# Mutating a minibinder against the flavin reductase RutF

The starting design is a 63-residue minibinder, two helices joined by a loop, modelled against RutF, a DIM6/NTAB family NADH-FMN oxidoreductase from Micromonospora violae.

Target sequence: MAHQGMVSAEELRSAMRTFPTGVVALTSVREGRPVGATLGSFFSISLRPALVGFSISRDSATWRSIGRSGRLGIDVLAFDQESVGLALAASGDDKFEGISWRWSDNGLPIIDGCNAHFECRVENCHRAGDHFIVVARVEEVRRLRDVPPLVHCDRNFHQLAVVSAHYAGS

Starting design: SKEEEAKFLASSIQEIKQTMNYVRAAIREAEASGEDISELRQILAVLQAKLDALEAWYREVLS

Predicted structure:
């Protein structure tokens, strides 16, 4: 049984402590294979219940995979994962080739080396022109590393890999 | 460096502003359809608070 609504406010706050959040990967599963894309945004909405939100293009193949199951993963990428961010931002079907990852106990991808892993279920989806604003309930969150997040400038992931002055809750 | 921090903050501010634009678009669509907008207003408020914090941080870096 998923621990729906059982994520403590303290756990969610700790997982979101990098401010700003940095680059995150949205993940799901299609036909037994991992799928994923970088998110346009990611933000905490509520601690009780544990809700997060993001925006995503209506044309996202990853979103279509999530829409069928309602289950999704969100991985906060670490400063040393620029190659992962670039791979997931690209188009195509083989995005996970060259990415080190594993299955969670609940059957979602976990990208090895990420800062935090969220497992969520879609709660609401709001139409916003060519995008959706998605509200997801956090069913599980795990902090995996305590390192600076991957960030981007000018929409290029490879321009800035480290923001050490603000990582530890500056 | 302060220069790297400023670039990072400027980029983050731009992303939050763009997301807020999507939320405003969602509010307009929900209003046109007679749907409840309370959740969307809550999201907009959360994003505004985050934007305010980032802008204050940005000003501090530039000072």
């Amino acid at each position: 049984m998923a621990h729906q609504g059982m994520v403590s406010a303290e756990e969610l706050r700790s997982a979101m402590r990098t401010f700003p959040t940095g680059v995150v990967a949205l993940t799901s599963v299609r036909e037994g294979r991992p799928v994923g894309a970088t998110l346009g945004s990611f933000f905490s909405i509520s601690l009780r219940p544990a809700l997060v939100g993001f925006s995503i293009s209506r044309d996202s193949a990853t979103w279509r995979s999530i829409g069928r199951s309602g289950r999704l993963g969100i991985d906060v990428l670490a400063f040393d994962q620029e190659s992962v961010g670039l791979a997931l931002a690209a188009s195509g079907d083989d995005k996970f080739e060259g990415i080190s990852w594993r299955w969670s106990d609940n059957g979602l991808p976990i990208i090895d080396g990420c800062n935090a892993h969220f497992e969520c279920r879609v709660e609401n989806c709001h139409r916003a022109g060519d995008h959706f604003i998605v509200v997801a309930r956090v069913e599980e969150v795990r902090r995996l590393r305590d390192v600076p997040p991957l960030v981007h400038c000018d929409r290029n992931f490879h321009q800035l890999a480290v923001v050490s002055a603000h990582y530890a809750g500056s | 460096s302060k220069e790297e921090e400023a670039k990072f903050l400027a980029s983050s501010i731009q992303e939050i502003k763009q997301t807020m634009n999507y939320v405003r678009a969602a509010i307009r669509e929900a209003e046109a359809s007679g749907e409840d907008i309370s959740e969307l207003r809550q999201i907009l408020a959360v994003l505004q608070a985050k934007l305010d914090a980032l802008e204050a941080w940005y000003r501090e870096v530039l000072s």

The first helix runs from the target's Val151 and Pro20, past Phe43 and Ile133, to Arg127 and Ala128. The second returns by the target's His126, Ile45 and Phe19 to reach His166.

All structures and binding effects here come from computation, not measurement. Each design mutates the reference, meaning the best binder so far, and replaces it only if predicted to bind better.

## Design 1

The pair p.Ala26Val and p.Leu54Asp is predicted to underperform the reference by a wide margin. The model cannot place it reliably on the target. In the reference, binder Ala26 rests against target Ala128, while binder Leu54 lies on target Phe19 and Pro20. Valine may crowd the first site, and aspartate brings charge to the nonpolar second.

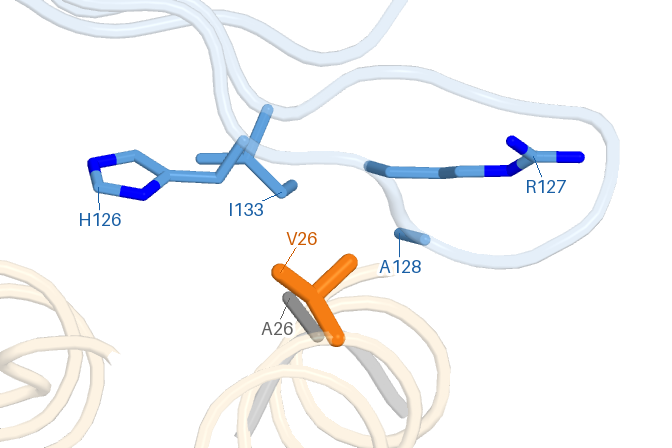
The p.Ala26Val mutation is overlaid on the reference pose near target Ala128, with the old side chain gray, the new one orange and target residues blue. In every panel, a dashed line is a polar contact in that particular model; the text follows the consensus of the predictions, so the two can differ.

## Design 2

With p.Phe8Leu and p.Ala26Glu, the binder is likely much looser than the reference. No dependable pose emerges. Binder Phe8 normally touches target Pro20, Val151, Leu160 and Val163, a greasy patch that leucine may fit differently. Glutamate adds bulk and charge beside target Ala128, so either mutation could be responsible.

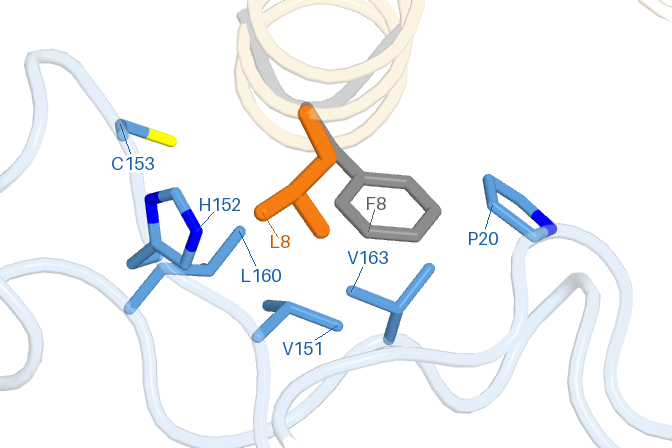
The p.Phe8Leu mutation is overlaid near target Pro20, Val151, Leu160 and Val163.

## Design 3

As for p.Glu29Asp and p.Trp57Glu, the binder ends up binding far worse in the prediction. Its placement is uncertain. Binder Glu29 forms a salt bridge with target Arg127 and a hydrogen bond to the Gly129 backbone, and the shorter aspartate may not reach both. Binder position 57 also loses the ring that lies against target Pro20 and hydrogen-bonds to His166.

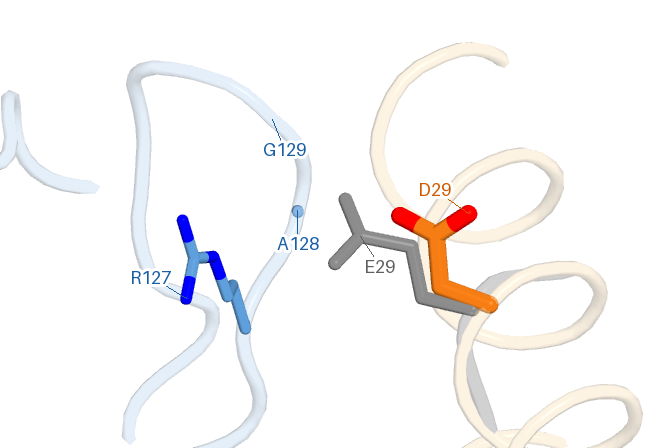
The p.Glu29Asp mutation is overlaid near target Arg127 and Gly129.

## Design 4

On this prediction, p.Tyr22Pro and p.Ala26Gln would make binding much weaker. The complex has no trustworthy arrangement. Binder Tyr22 contacts target Ile133 and hydrogen-bonds to His131. Proline lacks a backbone NH and probably distorts the helix, while glutamine may be too large beside target Ala128.

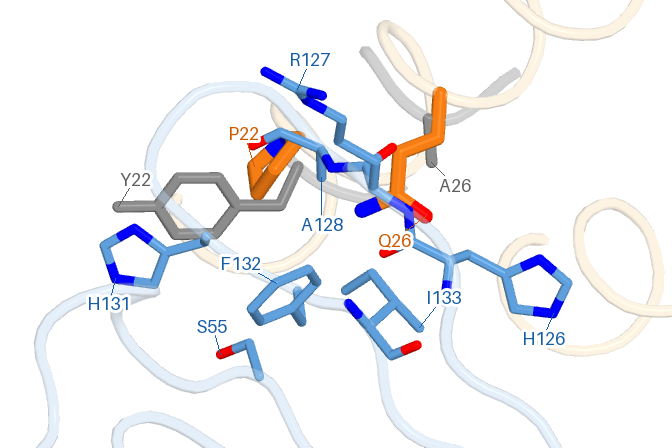
Both p.Tyr22Pro and p.Ala26Gln are overlaid near target Ala128, His131 and Ile133.

## Design 5

The pair p.Glu29Tyr and p.Lys50Glu is flagged for a large predicted affinity loss. The binder finds no clear position. Tyrosine cannot supply the negative charge that pairs with target Arg127. Binder Lys50 leans on target Phe19, and glutamate would shorten that side chain and reverse its charge.

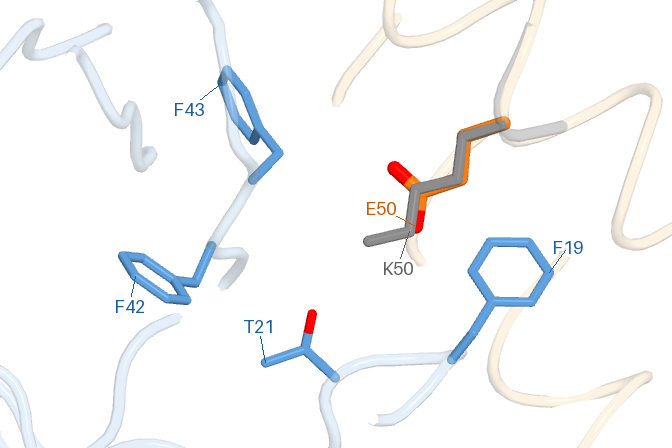
The p.Lys50Glu mutation is overlaid near target Phe19 and Phe43.

## Design 6

With p.Gln14Arg and p.Glu39Gln, predicted affinity falls sharply. Binder Gln39 keeps the hydrogen bonds to target Asn124 and His126 and the contact with Val135. Binder Arg14, at a position previously without steady contact, only grazes target Asp154.

Elsewhere, binder Thr19 loses target Ser41, binder Lys50 loses target Phe19, and binder Trp57 no longer nestles against target His166. This suggests a shifted fit, though the mutated sites do not explain it.

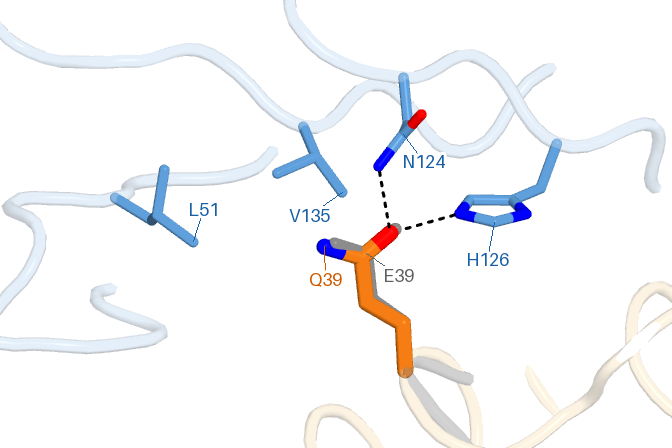
The p.Glu39Gln mutation is shown with target Asn124, His126 and Val135.

## Design 7

The combination of p.Ala26Leu and p.Glu29Arg falls far short of the reference in the model. Its pose is unresolved. Leucine again enlarges the side chain facing target Ala128. Arginine replaces the salt bridge to target Arg127 with a likely repulsion between positive charges.

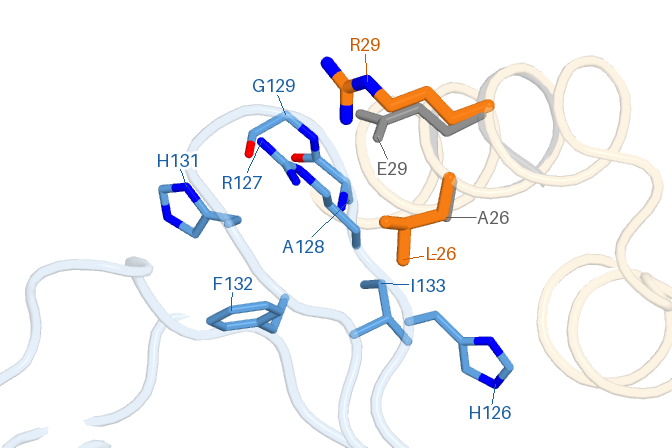
Both p.Glu29Arg and p.Ala26Leu are overlaid near target Arg127, Ala128 and Gly129.

## Design 8

Carrying p.Tyr22Leu and p.Glu39Gln, the binder is predicted to be tighter than the reference. Binder Leu22 gives up tyrosine's hydrogen bond to target His131 and its contact with Ile133, and sits against Ala128 and His131. Binder Gln39 still hydrogen-bonds to target Asn124 and His126, while binder Leu54 leaves target Pro20.

Leucine favors helices and may suit this surface better. However, Gln39 also appears in design 6, and neither mutation is tested alone. Both carry forward into the new reference.

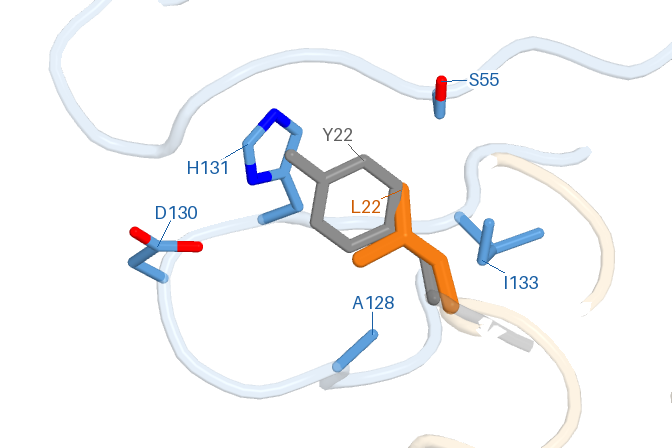
The p.Tyr22Leu mutation is shown with target Ala128, His131 and Ile133.

## Design 9

As for p.Glu29His and p.Gln39Val, modelled binding ends up much worse. The binder does not dock convincingly. Histidine removes the acid facing target Arg127, and valine cannot make glutamine's hydrogen bonds to target Asn124 and His126. Polar anchors on both helices are therefore probably lost.

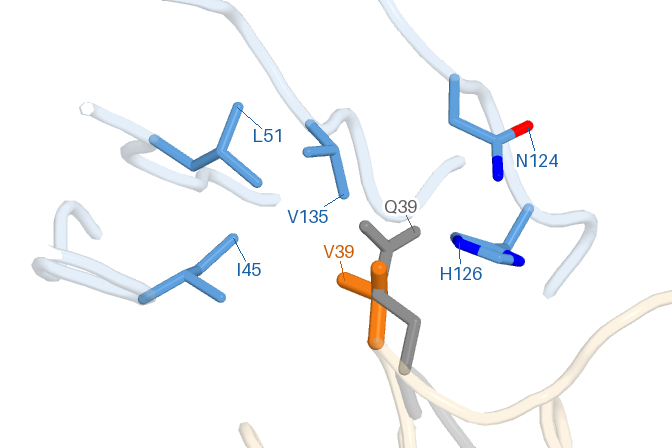
The p.Gln39Val mutation is overlaid near target Asn124, His126 and Val135.

## Design 10

On this prediction, p.Ser11Gly and p.Gln39Ser would weaken binding greatly. No reliable complex forms in the model. Binder Ser11 touches target Cys153 in the reference, and glycine removes that side chain and may loosen the helix. At binder position 39, serine is polar but probably too short to bridge target Asn124 and His126.

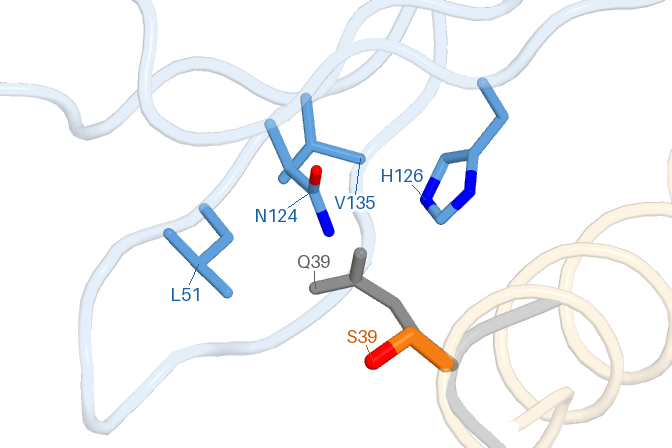
The p.Gln39Ser mutation is overlaid near target Leu51, Asn124 and His126.

## Design 11

The prediction flags p.Leu22Thr and p.Glu29Leu as a major affinity loss. The binder's position is left in doubt. Threonine offers target Ala128 and His131 less nonpolar surface and is a poorer helix former. Leucine at binder position 29 can neither pair with target Arg127 nor hydrogen-bond to the Gly129 backbone.

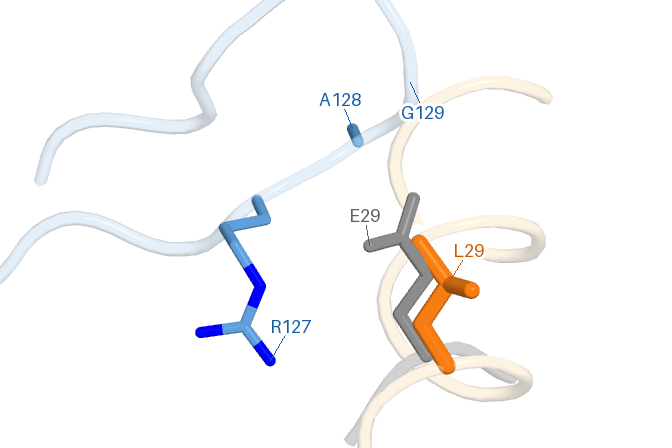
The p.Glu29Leu mutation is overlaid near target Arg127, Ala128 and Gly129.

## Design 12

With p.Ile43Val and p.Val46Ser, computed affinity drops steeply. Binder Val43 still meets target Phe43 and Ile45. Binder Ser46 trades a glancing contact with target Ser44 and Ile45 for a hydrogen bond to the Ser44 backbone, and binder Ser11 loses target Cys153. Both mutations trim nonpolar surface, which may cost more than the new bond returns.

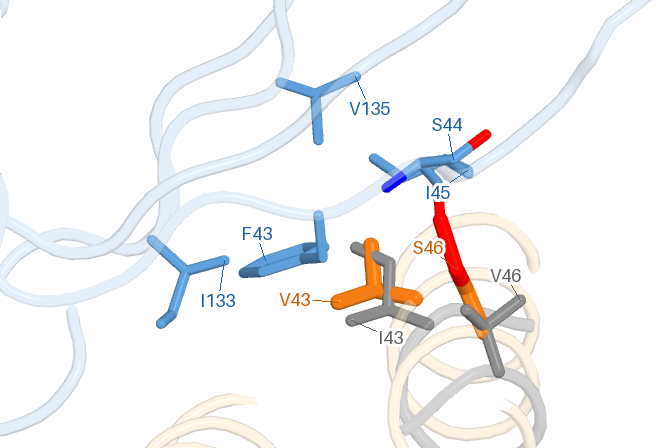
Both p.Ile43Val and p.Val46Ser are shown with target Phe43, Ser44 and Ile45.

## Design 13

The pair p.Thr19Leu and p.Trp57Arg is expected to underperform the reference badly. Its pose cannot be trusted. Binder Thr19 sits against target Ser41, where leucine may not fit. Binder Trp57 rests on target Tyr167 in this reference, and arginine exchanges its broad ring for a flexible, charged chain.

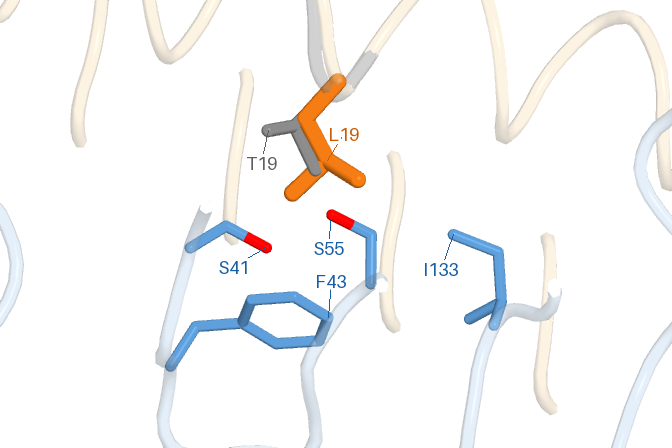
The p.Thr19Leu mutation is overlaid near target Ser41, Phe43 and Ile133.

## Design 14

With p.Gln39Ser and p.Trp57Arg, the binder is likely far looser than the reference. Again the model settles on no placement. The mutations put at risk both the hydrogen bonds to target Asn124 and His126 and the ring contact with target Tyr167. Each has appeared in another poor design, but never alone.

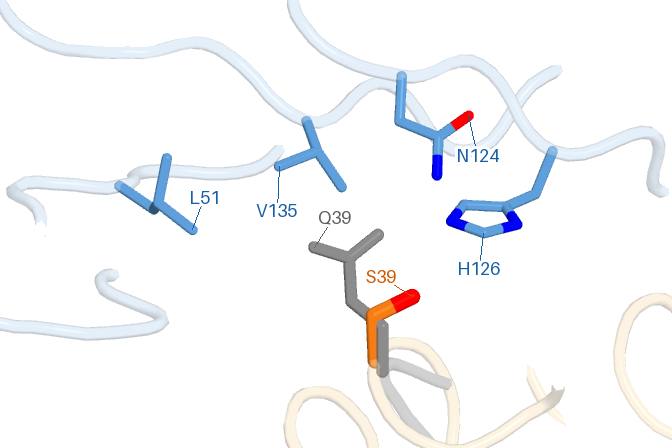
The p.Gln39Ser mutation is overlaid near target Asn124, His126 and Val135.

## Design 15

As for p.Phe8Gln and p.Lys50Ala, predicted binding ends up far worse. The binding mode is unclear. Binder Phe8 here touches target Thr21, Val151 and Val163, a largely nonpolar site that may disfavor an amide. Binder Lys50 has no steady target contact in this reference, so any cost of alanine is unexplained.

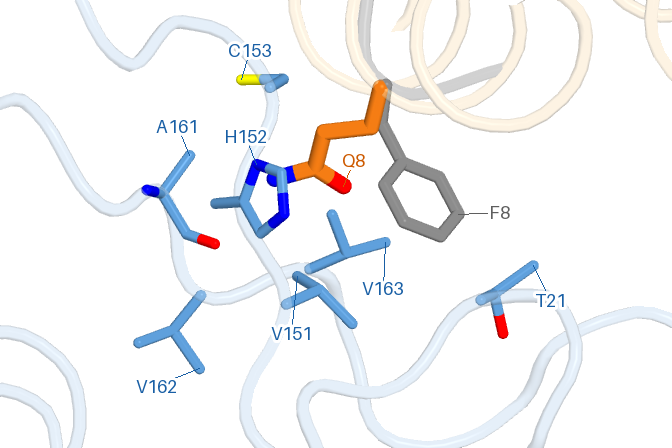
The p.Phe8Gln mutation is overlaid near target Thr21, Val151 and Val163.

## Design 16

On this prediction, p.Phe8Met and p.Gln42Ile would make binding much weaker. No credible pose results. Methionine keeps binder position 8 nonpolar but is more flexible than the ring. Binder Gln42 lies against target Ile45 and hydrogen-bonds to its backbone, a bond that isoleucine's side chain cannot make.

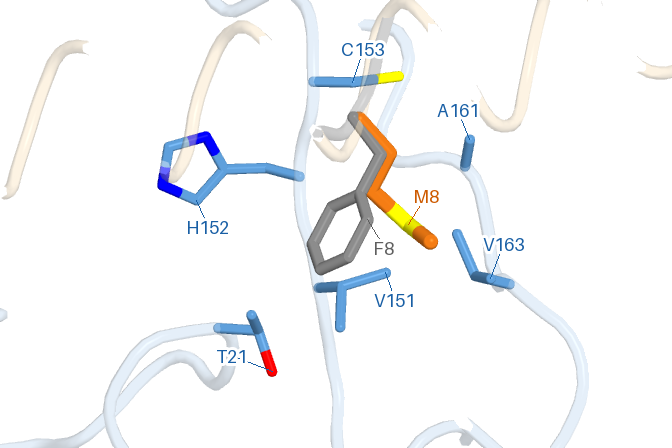
The p.Phe8Met mutation is overlaid near target Thr21, Val151 and Val163.

## Design 17

The pair p.Glu5Asn and p.Glu35Leu is flagged as making little difference to predicted affinity. Binder position 5 loses a faint touch on target Val163, and binder loop position 35 loses its salt bridge to target Arg127. Binder Thr19 also leaves target Ser41. The loop's salt bridge seems dispensable, perhaps because binder Glu29 pairs with the same arginine. The reference stays unchanged.

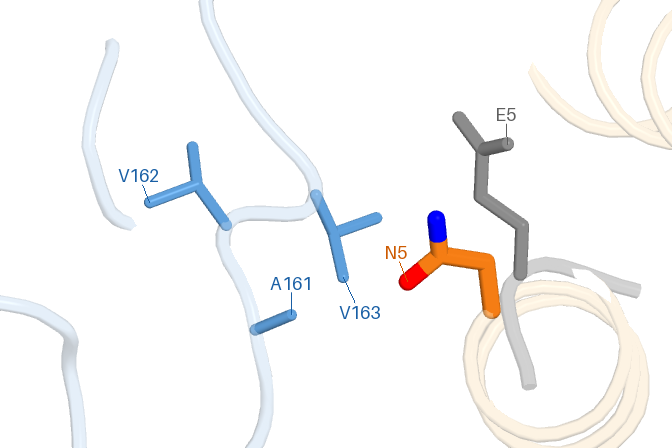
The p.Glu5Asn mutation is shown with target Ala161, Val162 and Val163.

## Design 18

With p.Phe8Val and p.Ala25Glu, predicted affinity rises. Binder Val8 keeps target Val151 and exchanges Thr21 and Val163 for Cys153 and Leu160. Binder Glu25 reaches target Ala128, where alanine made no steady contact, and binder Glu15 gains a hydrogen bond to target His152.

Compact valine may let the helix settle closer, in a way that leucine, glutamine and methionine might not. Glu25 could equally drive the gain. Both mutations are kept.

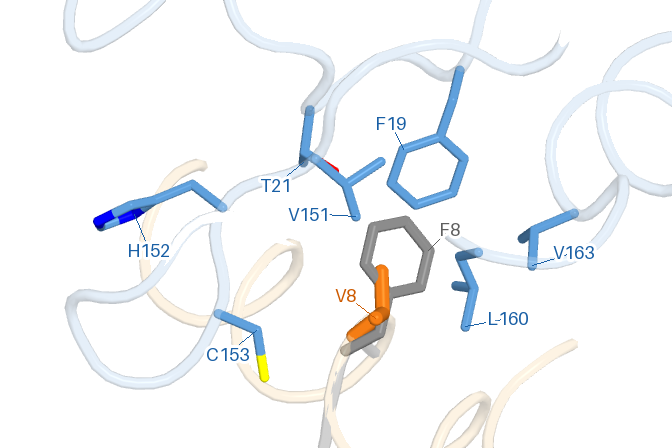
The p.Phe8Val mutation is shown with target Val151, Cys153 and Leu160.

## What the predictions favor

Design 18 is the best overall and is predicted to bind better than the start, with a well-defined modelled interface. It carries p.Phe8Val, p.Tyr22Leu, p.Ala25Glu and p.Glu39Gln.

Final design: SKEEEAKVLASSIQEIKQTMNLVREAIREAEASGEDISQLRQILAVLQAKLDALEAWYREVLS

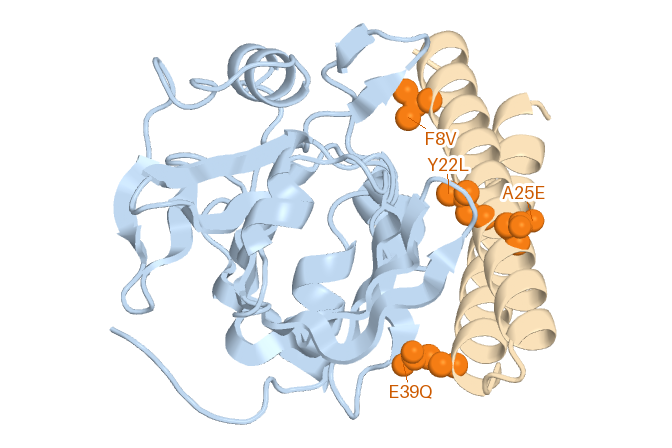
The final complex shows the target in pale blue, the binder in pale orange and side chains that differ from the start as orange spheres.

Every design changes two positions, so preferences at single sites are inferences. On the first helix, the predictions favor compact, nonpolar Val8 against target Val151, Cys153 and Leu160. Around target Ala128, they favor binder Leu22, Glu25 and a small Ala26. Binder Glu29 supplies an acid long enough to reach target Arg127 and Gly129.

On the second helix, they favor a long hydrogen-bonding side chain such as Gln39 for target Asn124 and His126. Nonpolar binder Ile43 and Leu47 cover target Phe43, and aromatic binder Trp57 meets target Phe19, Val163 and His166.

The changes to avoid are enlarging binder position 26, replacing Glu29, shortening position 39, putting charge at 54 or 57, trimming nonpolar surface near target Ile45, and placing proline or glycine within the first helix. Each appears only in designs predicted to bind much worse.